# Antibody Fv design against an Mtc1 family protein

Target, an Mtc1 family protein: MSEQWTWTFEDASGAPVTGEPTTTTSFPTQSDAESWFGEVWRELGDAGVAGVTLYRDGVVVYGPMSLEAAP

Starting Fv, numbered sequentially along each chain: VH: QVQLVQSGAEVKKPGSSVKVSCKASGYTFDIAIVSWVRQAPGQGLEYLGYIFEFLGSTNYNDKFKGRVTITADKSTSTAYMELSSLRSEDTAVYYCARTDVDENGRPSEVWGQGTMVTVSS VL: DVVMTQSPLSLPVTLGQPASISCRSSQSLLNEYSYSSLYWFQQRPGQSPRRLIYKVSNRDSGVPDRFSGSGSGTDFTLKISRVEAEDVGVYYCMQSLEFPRTFGQGTKLEIK

Here is the predicted structure of the unmutated complex.
Amino acid sequence: MSEQWTWTFEDASGAPVTGEPTTTTSFPTQSDAESWFGEVWRELGDAGVAGVTLYRDGVVVYGPMSLEAAP
Amino acid sequence: QVQLVQSGAEVKKPGSSVKVSCKASGYTFDIAIVSWVRQAPGQGLEYLGYIFEFLGSTNYNDKFKGRVTITADKSTSTAYMELSSLRSEDTAVYYCARTDVDENGRPSEVWGQGTMVTVSS
Amino acid sequence: DVVMTQSPLSLPVTLGQPASISCRSSQSLLNEYSYSSLYWFQQRPGQSPRRLIYKVSNRDSGVPDRFSGSGSGTDFTLKISRVEAEDVGVYYCMQSLEFPRTFGQGTKLEIK
């Protein structure tokens, strides 16, 4: 049974951020979702993402967490 | 200019445990995946597991799940891998690898120098 | 586990000539979300591995332009357009679609 891991992204005001690089937001495993985020989090920040939440099948697993705490 | 420095080589007896450290220097991020990979002499690479420091989550290769524990100490920028119930086939160089970004935001991956763990009776 | 199979396992190459290394996965690495989770690593003699390529075709920071990756689904290729002496070593592909991440058996590149 496949599962769906999904990141969601918000700007500093809490409004949703969509579009590149946020177009790849769903993943078949937690490992894949976390690897992707580790590779692109700087790019997300540059695009205005300030908060992130990770879901498994629509249920929050982690977050919301601030990217502004990252250097 | 991130560097990963691992603890020194170890010689262990079967049945014992080893804990290898992996210290990041040159910067501190809490958004990092630290992976552990091993390489037996003359062999290829085998993935043990990872810790994602940002979330504090871990995942382990089922072949090692009962024997491997990966932790991190964010205050010292150090990750640890502990392998218990050592066997002779665990003799290998153990590497840590950490995700990074350069000053232009491009992704990279930094590897430690490796830690030789020799298990012999 | 996903099995990664590399070809050739030994690759002698003349300096300045191109080199090509194949990697095949036991199942498609193209996920439901339209990307392939395939990576390439280089291990020079006596050194730690170094990631060269992430997500099939993207070079890591500091990787020379002569390295390129391509492929999709189950078939992937690493190419070196002009082999230099510093390229000697073992090259591994790795998948990260399914956990645990798994490596190919390695391709040893040597200058002949």

All structures and outcomes here were computed by comparing predicted interfaces, and none was measured.

## The heavy-chain loops and CDR-L1

The first mutant, heavy-chain P107→L in CDR-H3, underperformed the starting design in silico. The proline had rested against target E39. The mutant could not be placed reliably on the target, so its contacts offered no explanation, and the starting design remained the baseline.

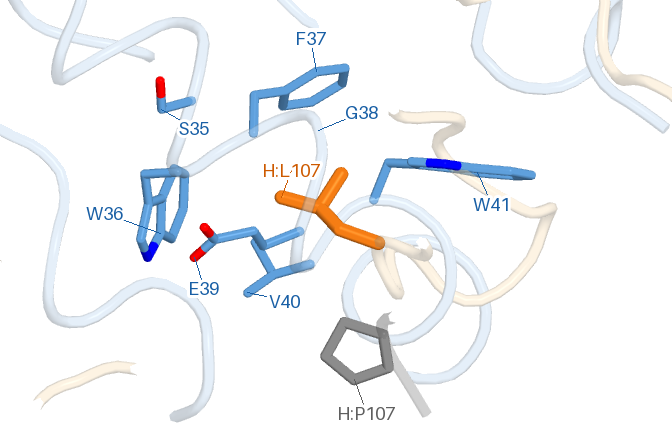
Heavy-chain P107→L near target G38, E39 and W41, with the old side chain in gray, the new one in orange and the target's residues in blue. The close-ups each come from a single predicted structure, whose polar contacts are dashed; the text goes by what most predictions agree on, which may be fewer bonds.

Light-chain Y35→E in CDR-L1 was favored by the calculation and became the baseline. The tyrosine had lain against target T24, F27 and D32 and hydrogen-bonded to D32, whereas the glutamate made no lasting contact. Light-chain Y33 traded target Q4 for T24, light-chain L97 reached target D32, and heavy-chain F52 met target W7, while the salt bridge from light-chain R51 to target E39 disappeared. Removing the bulky ring may have let its neighbors settle more comfortably.

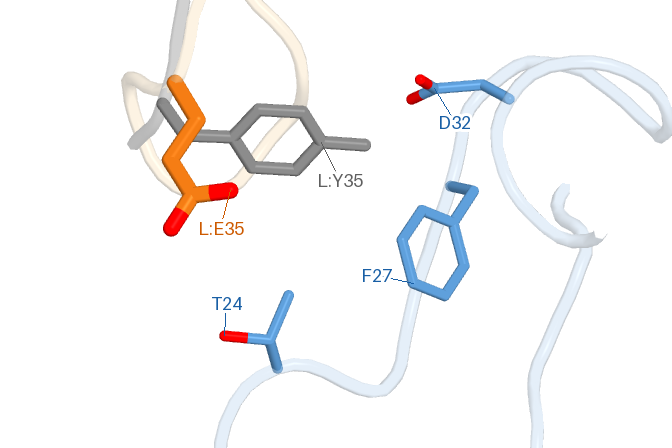
Light-chain Y35→E beside target T24, F27 and D32.

The calculation disfavored heavy-chain I31→V in CDR-H1, and it was dropped. Isoleucine had sat on a hydrophobic patch formed by target F37, W41 and A70, and with valine the docking became uncertain. Being one carbon smaller, valine probably filled the patch less well.

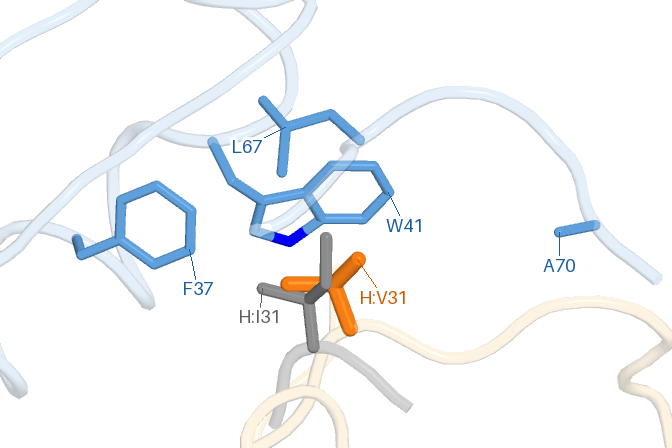
Heavy-chain I31→V with target F37, W41, L67 and A70.

Heavy-chain S57→G in CDR-H2 underperformed the baseline in silico. Serine had hydrogen-bonded to target E34 and leaned on Y62, but glycine only grazed Y62. Heavy-chain I31 also lost target A70, and heavy-chain Y50 lost target S31. The likely cost was the missing hydroxyl for the target's carboxylate, perhaps along with a looser loop, and serine stayed.

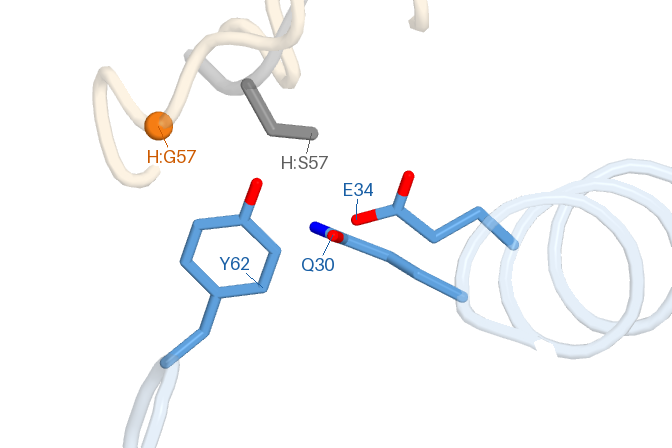
Heavy-chain S57→G with target Q30, E34 and Y62.

## Around the target's P28 loop and E34 helix

A mutant combining heavy-chain I33→T, Y50→H and E103→M with light-chain L97→Q was strongly disfavored by the calculation and was set aside. In the baseline, heavy-chain I33 had touched target E34, heavy-chain Y50 had hydrogen-bonded to it while covering target S31, and heavy-chain E103 had only brushed target R42. Light-chain L97 had contacted target P28 and D32, with a backbone hydrogen bond to T29. No dependable complex emerged for the mutant. Disturbing the partners of target E34 was a plausible cause, but no single substitution could be blamed.

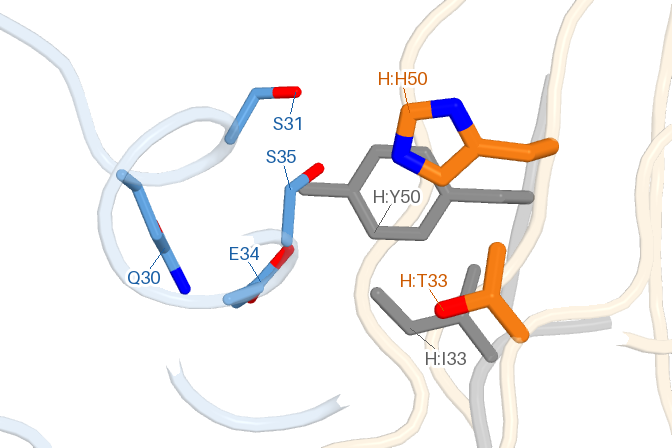
Heavy-chain Y50→H and I33→T facing target Q30, S31, E34 and S35.

Heavy-chain Y27→M, Y50→T and V101→Q, together with light-chain R101→S, underperformed by a wide margin in silico, leaving the baseline unchanged. The replaced residues had supplied hydrogen bonds from heavy-chain Y27 to the backbone of target P71, from heavy-chain Y50 to target E34, and from light-chain R101 to target S31 and S35. Heavy-chain V101 had nestled against target W41 and R42. The mutant's position on the target was unresolved. Threonine and serine may have been too short to keep the old bonds, though the four effects could not be separated.

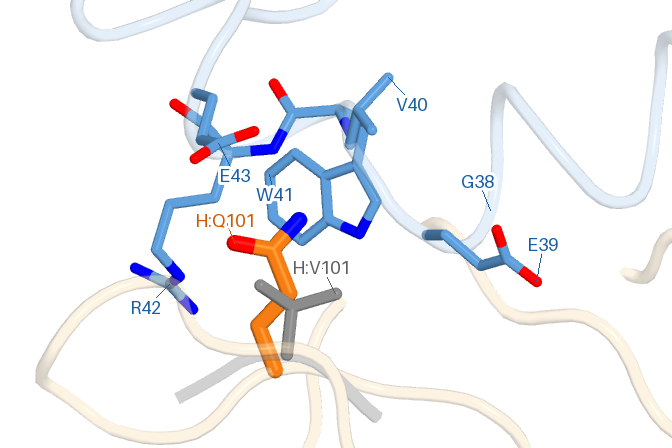
Heavy-chain V101→Q near target E39, W41 and R42.

Light-chain N31→D in CDR-L1 was heavily disfavored by the calculation and was not adopted. Asparagine had only skimmed target P28 and D32, yet the aspartate mutant had no well-defined placement. Repulsion from target D32 was conceivable in this baseline, but such faint contacts did not explain so large a drop.

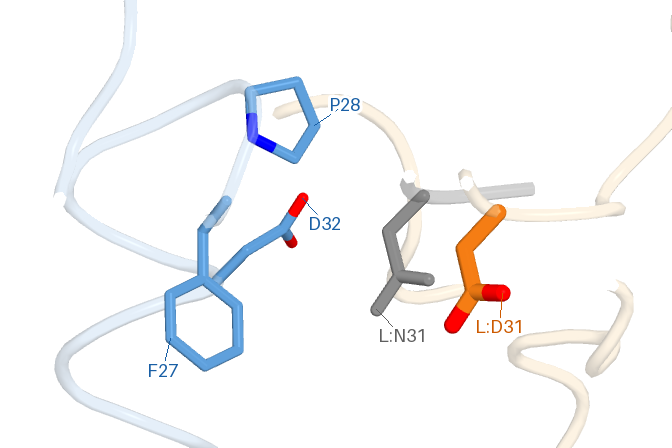
Light-chain N31→D next to target F27, P28 and D32.

## Around target Y62, F37 and W41

With heavy-chain L55→A in CDR-H2, the Fv outperformed the baseline in silico and replaced it. Leucine had contacted target E34 and Y62, and alanine kept only Y62. Heavy-chain F52 shifted from target W7 to Y62, heavy-chain S57 came off Y62, and light-chain Y39 lost its hydrogen bond to target E39. The small methyl group may have made room for heavy-chain F52 to meet the target's tyrosine ring.

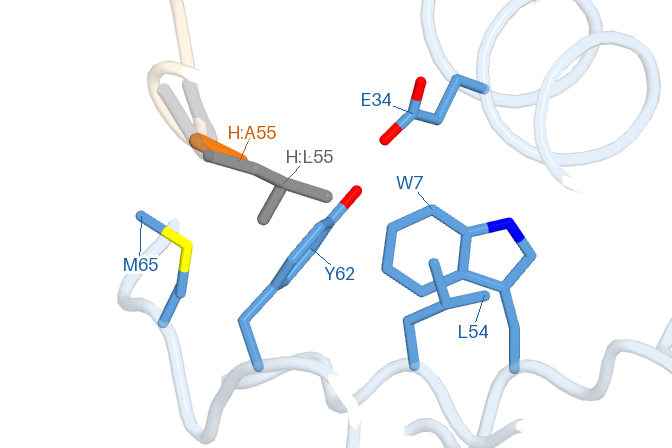
Heavy-chain L55→A among target W7, E34, Y62 and M65.

The next mutant carried heavy-chain I31→M, P107→L and E109→D plus light-chain N31→D. The calculation favored it, and all four substitutions entered the baseline. Heavy-chain M31 covered target F37 and W41 as isoleucine had, though without the backbone hydrogen bond to W41, and heavy-chain L107 took over the contact with target E39. Heavy-chain position 109 and light-chain position 31 had no persistent contact before or after, and heavy-chain V101 lost target W41.

Flexible methionine may have suited the aromatic patch, but its contribution was not isolated. Heavy-chain P107→L and light-chain N31→D had each been disfavored alone in earlier baselines, so their costs were either outweighed or dependent on the surrounding sequence.

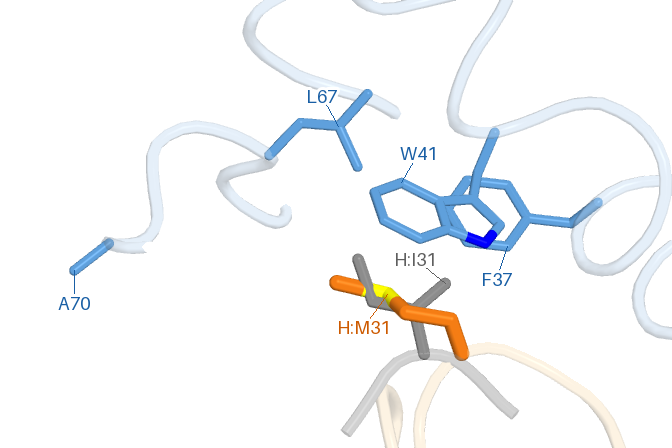
Heavy-chain I31→M with target F37, W41, L67 and A70.

Heavy-chain A55→L, a return to the starting residue, underperformed severely in silico, so alanine was retained. Alanine had sat against target Y62, while leucine left the complex poorly defined. This supported the inference that space beside Y62 was limited.

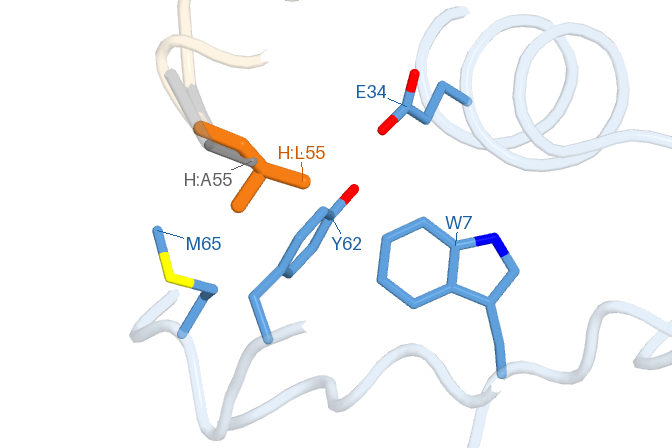
Heavy-chain A55→L near target W7, E34, Y62 and M65.

Combining heavy-chain M31→I, A55→L and T99→R with light-chain L30→V gave a mutant that the calculation strongly disfavored, and the baseline stood. Heavy-chain M31 had engaged target F37 and W41, and heavy-chain A55 target Y62, while the other two positions had no stable target partner. The mutant yielded no trustworthy arrangement. Leucine at heavy-chain 55 could have been enough, given its effect alone, but the other substitutions may have contributed.

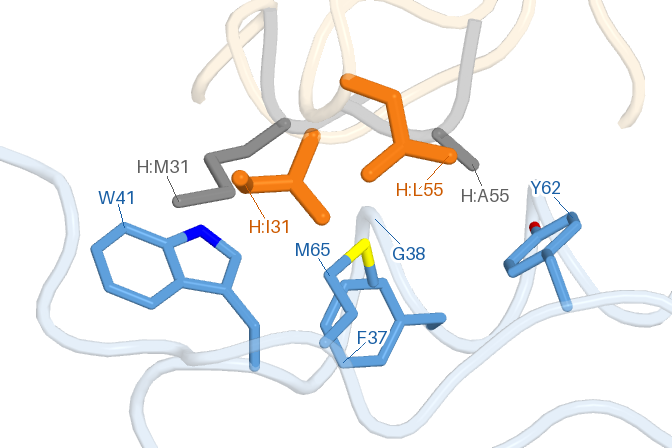
Heavy-chain M31→I and A55→L with target F37, W41, Y62 and M65.

## The CDR3 loops and the hydrophobic patch

Light-chain E98→L in CDR-L3 outperformed the baseline in silico and was carried forward. Both side chains made only glancing contact with target T29, and the new contact lay elsewhere, between heavy-chain V101 and target R42. Shedding a negative charge near an acidic target may have helped, although the local contacts did not show why.

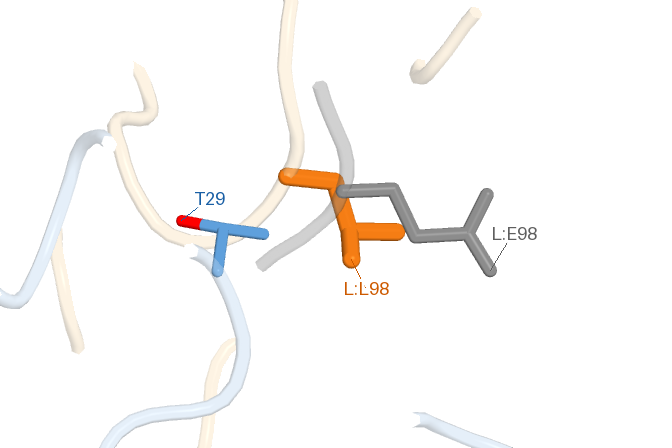
Light-chain E98→L beside target T29.

Heavy-chain M31→F came out about level with the baseline in the calculation, and methionine stayed. Phenylalanine kept target F37 and W41 and reached L67 instead of A70. Heavy-chain F54 also gained target L67, and heavy-chain A55 gained target M65. The patch appeared to accept either large hydrophobic side chain, with no benefit from the added contacts.

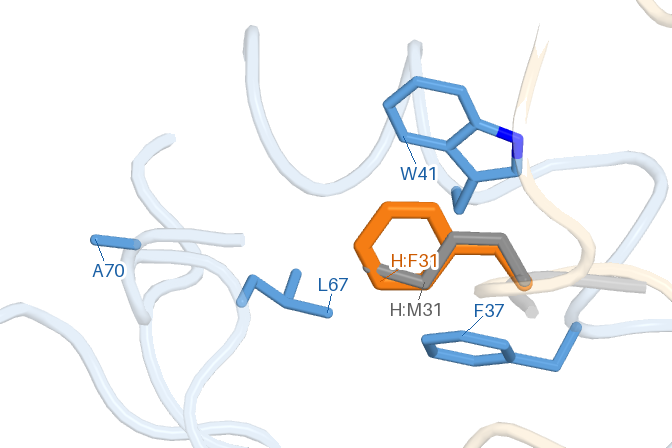
Heavy-chain M31→F with target F37, W41, L67 and A70.

Heavy-chain D102→G in CDR-H3 was disfavored by the calculation and discarded. Aspartate had lightly touched target R42, whereas glycine brushed S35, W36 and E39, and neighboring heavy-chain V101 lost its backbone hydrogen bond to target R42. The aspartate may have held the loop in a shape that flexible glycine could not maintain.

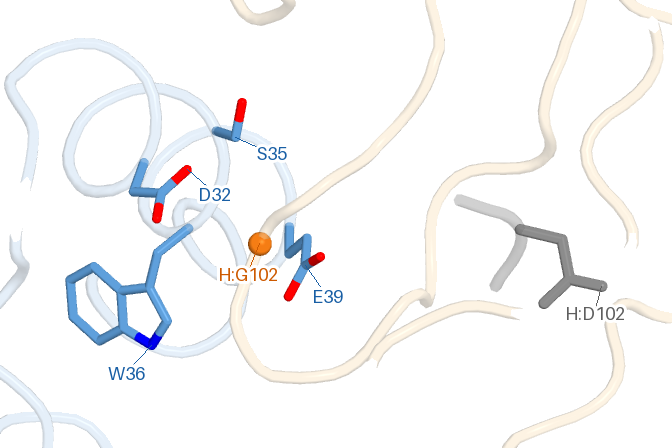
Heavy-chain D102→G near target D32, S35, W36 and E39.

Heavy-chain F54→L in CDR-H2 made little difference in silico, so the baseline kept phenylalanine. The ring had spanned target F37, V52, M65 and S66, while leucine held only F37 and M65. Heavy-chain A55 picked up target M65, and heavy-chain M31 lost target A70. Hydrophobic cover of target F37 and M65 seemed to matter more than aromaticity.

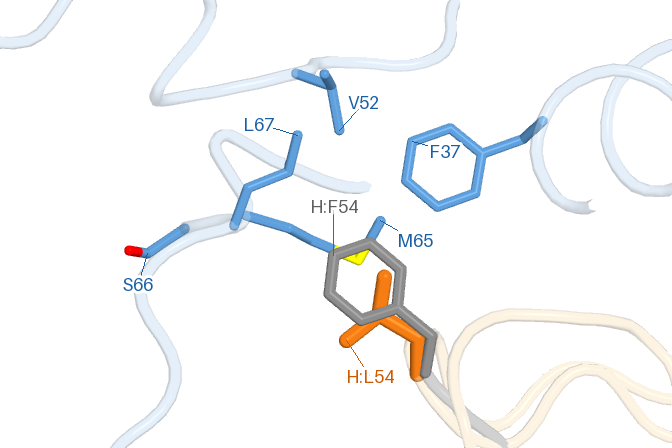
Heavy-chain F54→L with target F37, V52, M65 and S66.

## The whole interface

The best design overall far outperformed the start in silico, and its interface was predicted with confidence. It carried heavy-chain I31→M, L55→A, P107→L and E109→D, and light-chain N31→D, Y35→E and E98→L.

Final Fv: VH: QVQLVQSGAEVKKPGSSVKVSCKASGYTFDMAIVSWVRQAPGQGLEYLGYIFEFAGSTNYNDKFKGRVTITADKSTSTAYMELSSLRSEDTAVYYCARTDVDENGRLSDVWGQGTMVTVSS VL: DVVMTQSPLSLPVTLGQPASISCRSSQSLLDEYSESSLYWFQQRPGQSPRRLIYKVSNRDSGVPDRFSGSGSGTDFTLKISRVEAEDVGVYYCMQSLLFPRTFGQGTKLEIK

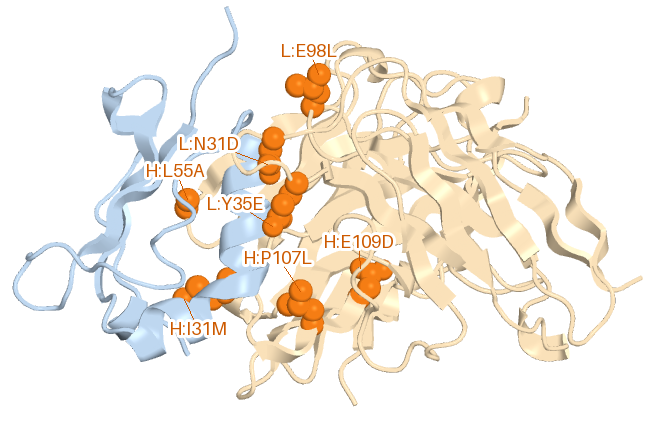
The final complex, with the target in pale blue, the Fv in pale orange and the side chains that differ from the start as orange spheres.

The predictions favored hydrophobic cover of target F37, W41 and M65, with methionine or phenylalanine at heavy-chain 31 and phenylalanine or leucine at heavy-chain 54. Beside target Y62 they favored a small alanine at heavy-chain 55, alongside the ring of heavy-chain F52. Target E34 took hydrogen bonds from the hydroxyl-bearing heavy-chain Y50 and S57, and target S35 from light-chain R101. Heavy-chain V101 met target W41 and R42, while light-chain E32, Y33 and L97 lined the target loop from T24 to P28.

The calculation argued against leucine at heavy-chain 55, valine at heavy-chain 31, glycine at heavy-chain 57 or 102, and replacing heavy-chain Y50 together with other contact residues. It preferred glutamate to tyrosine at light-chain 35 and leucine to glutamate at light-chain 98, even though neither preferred residue made firm contact with the target.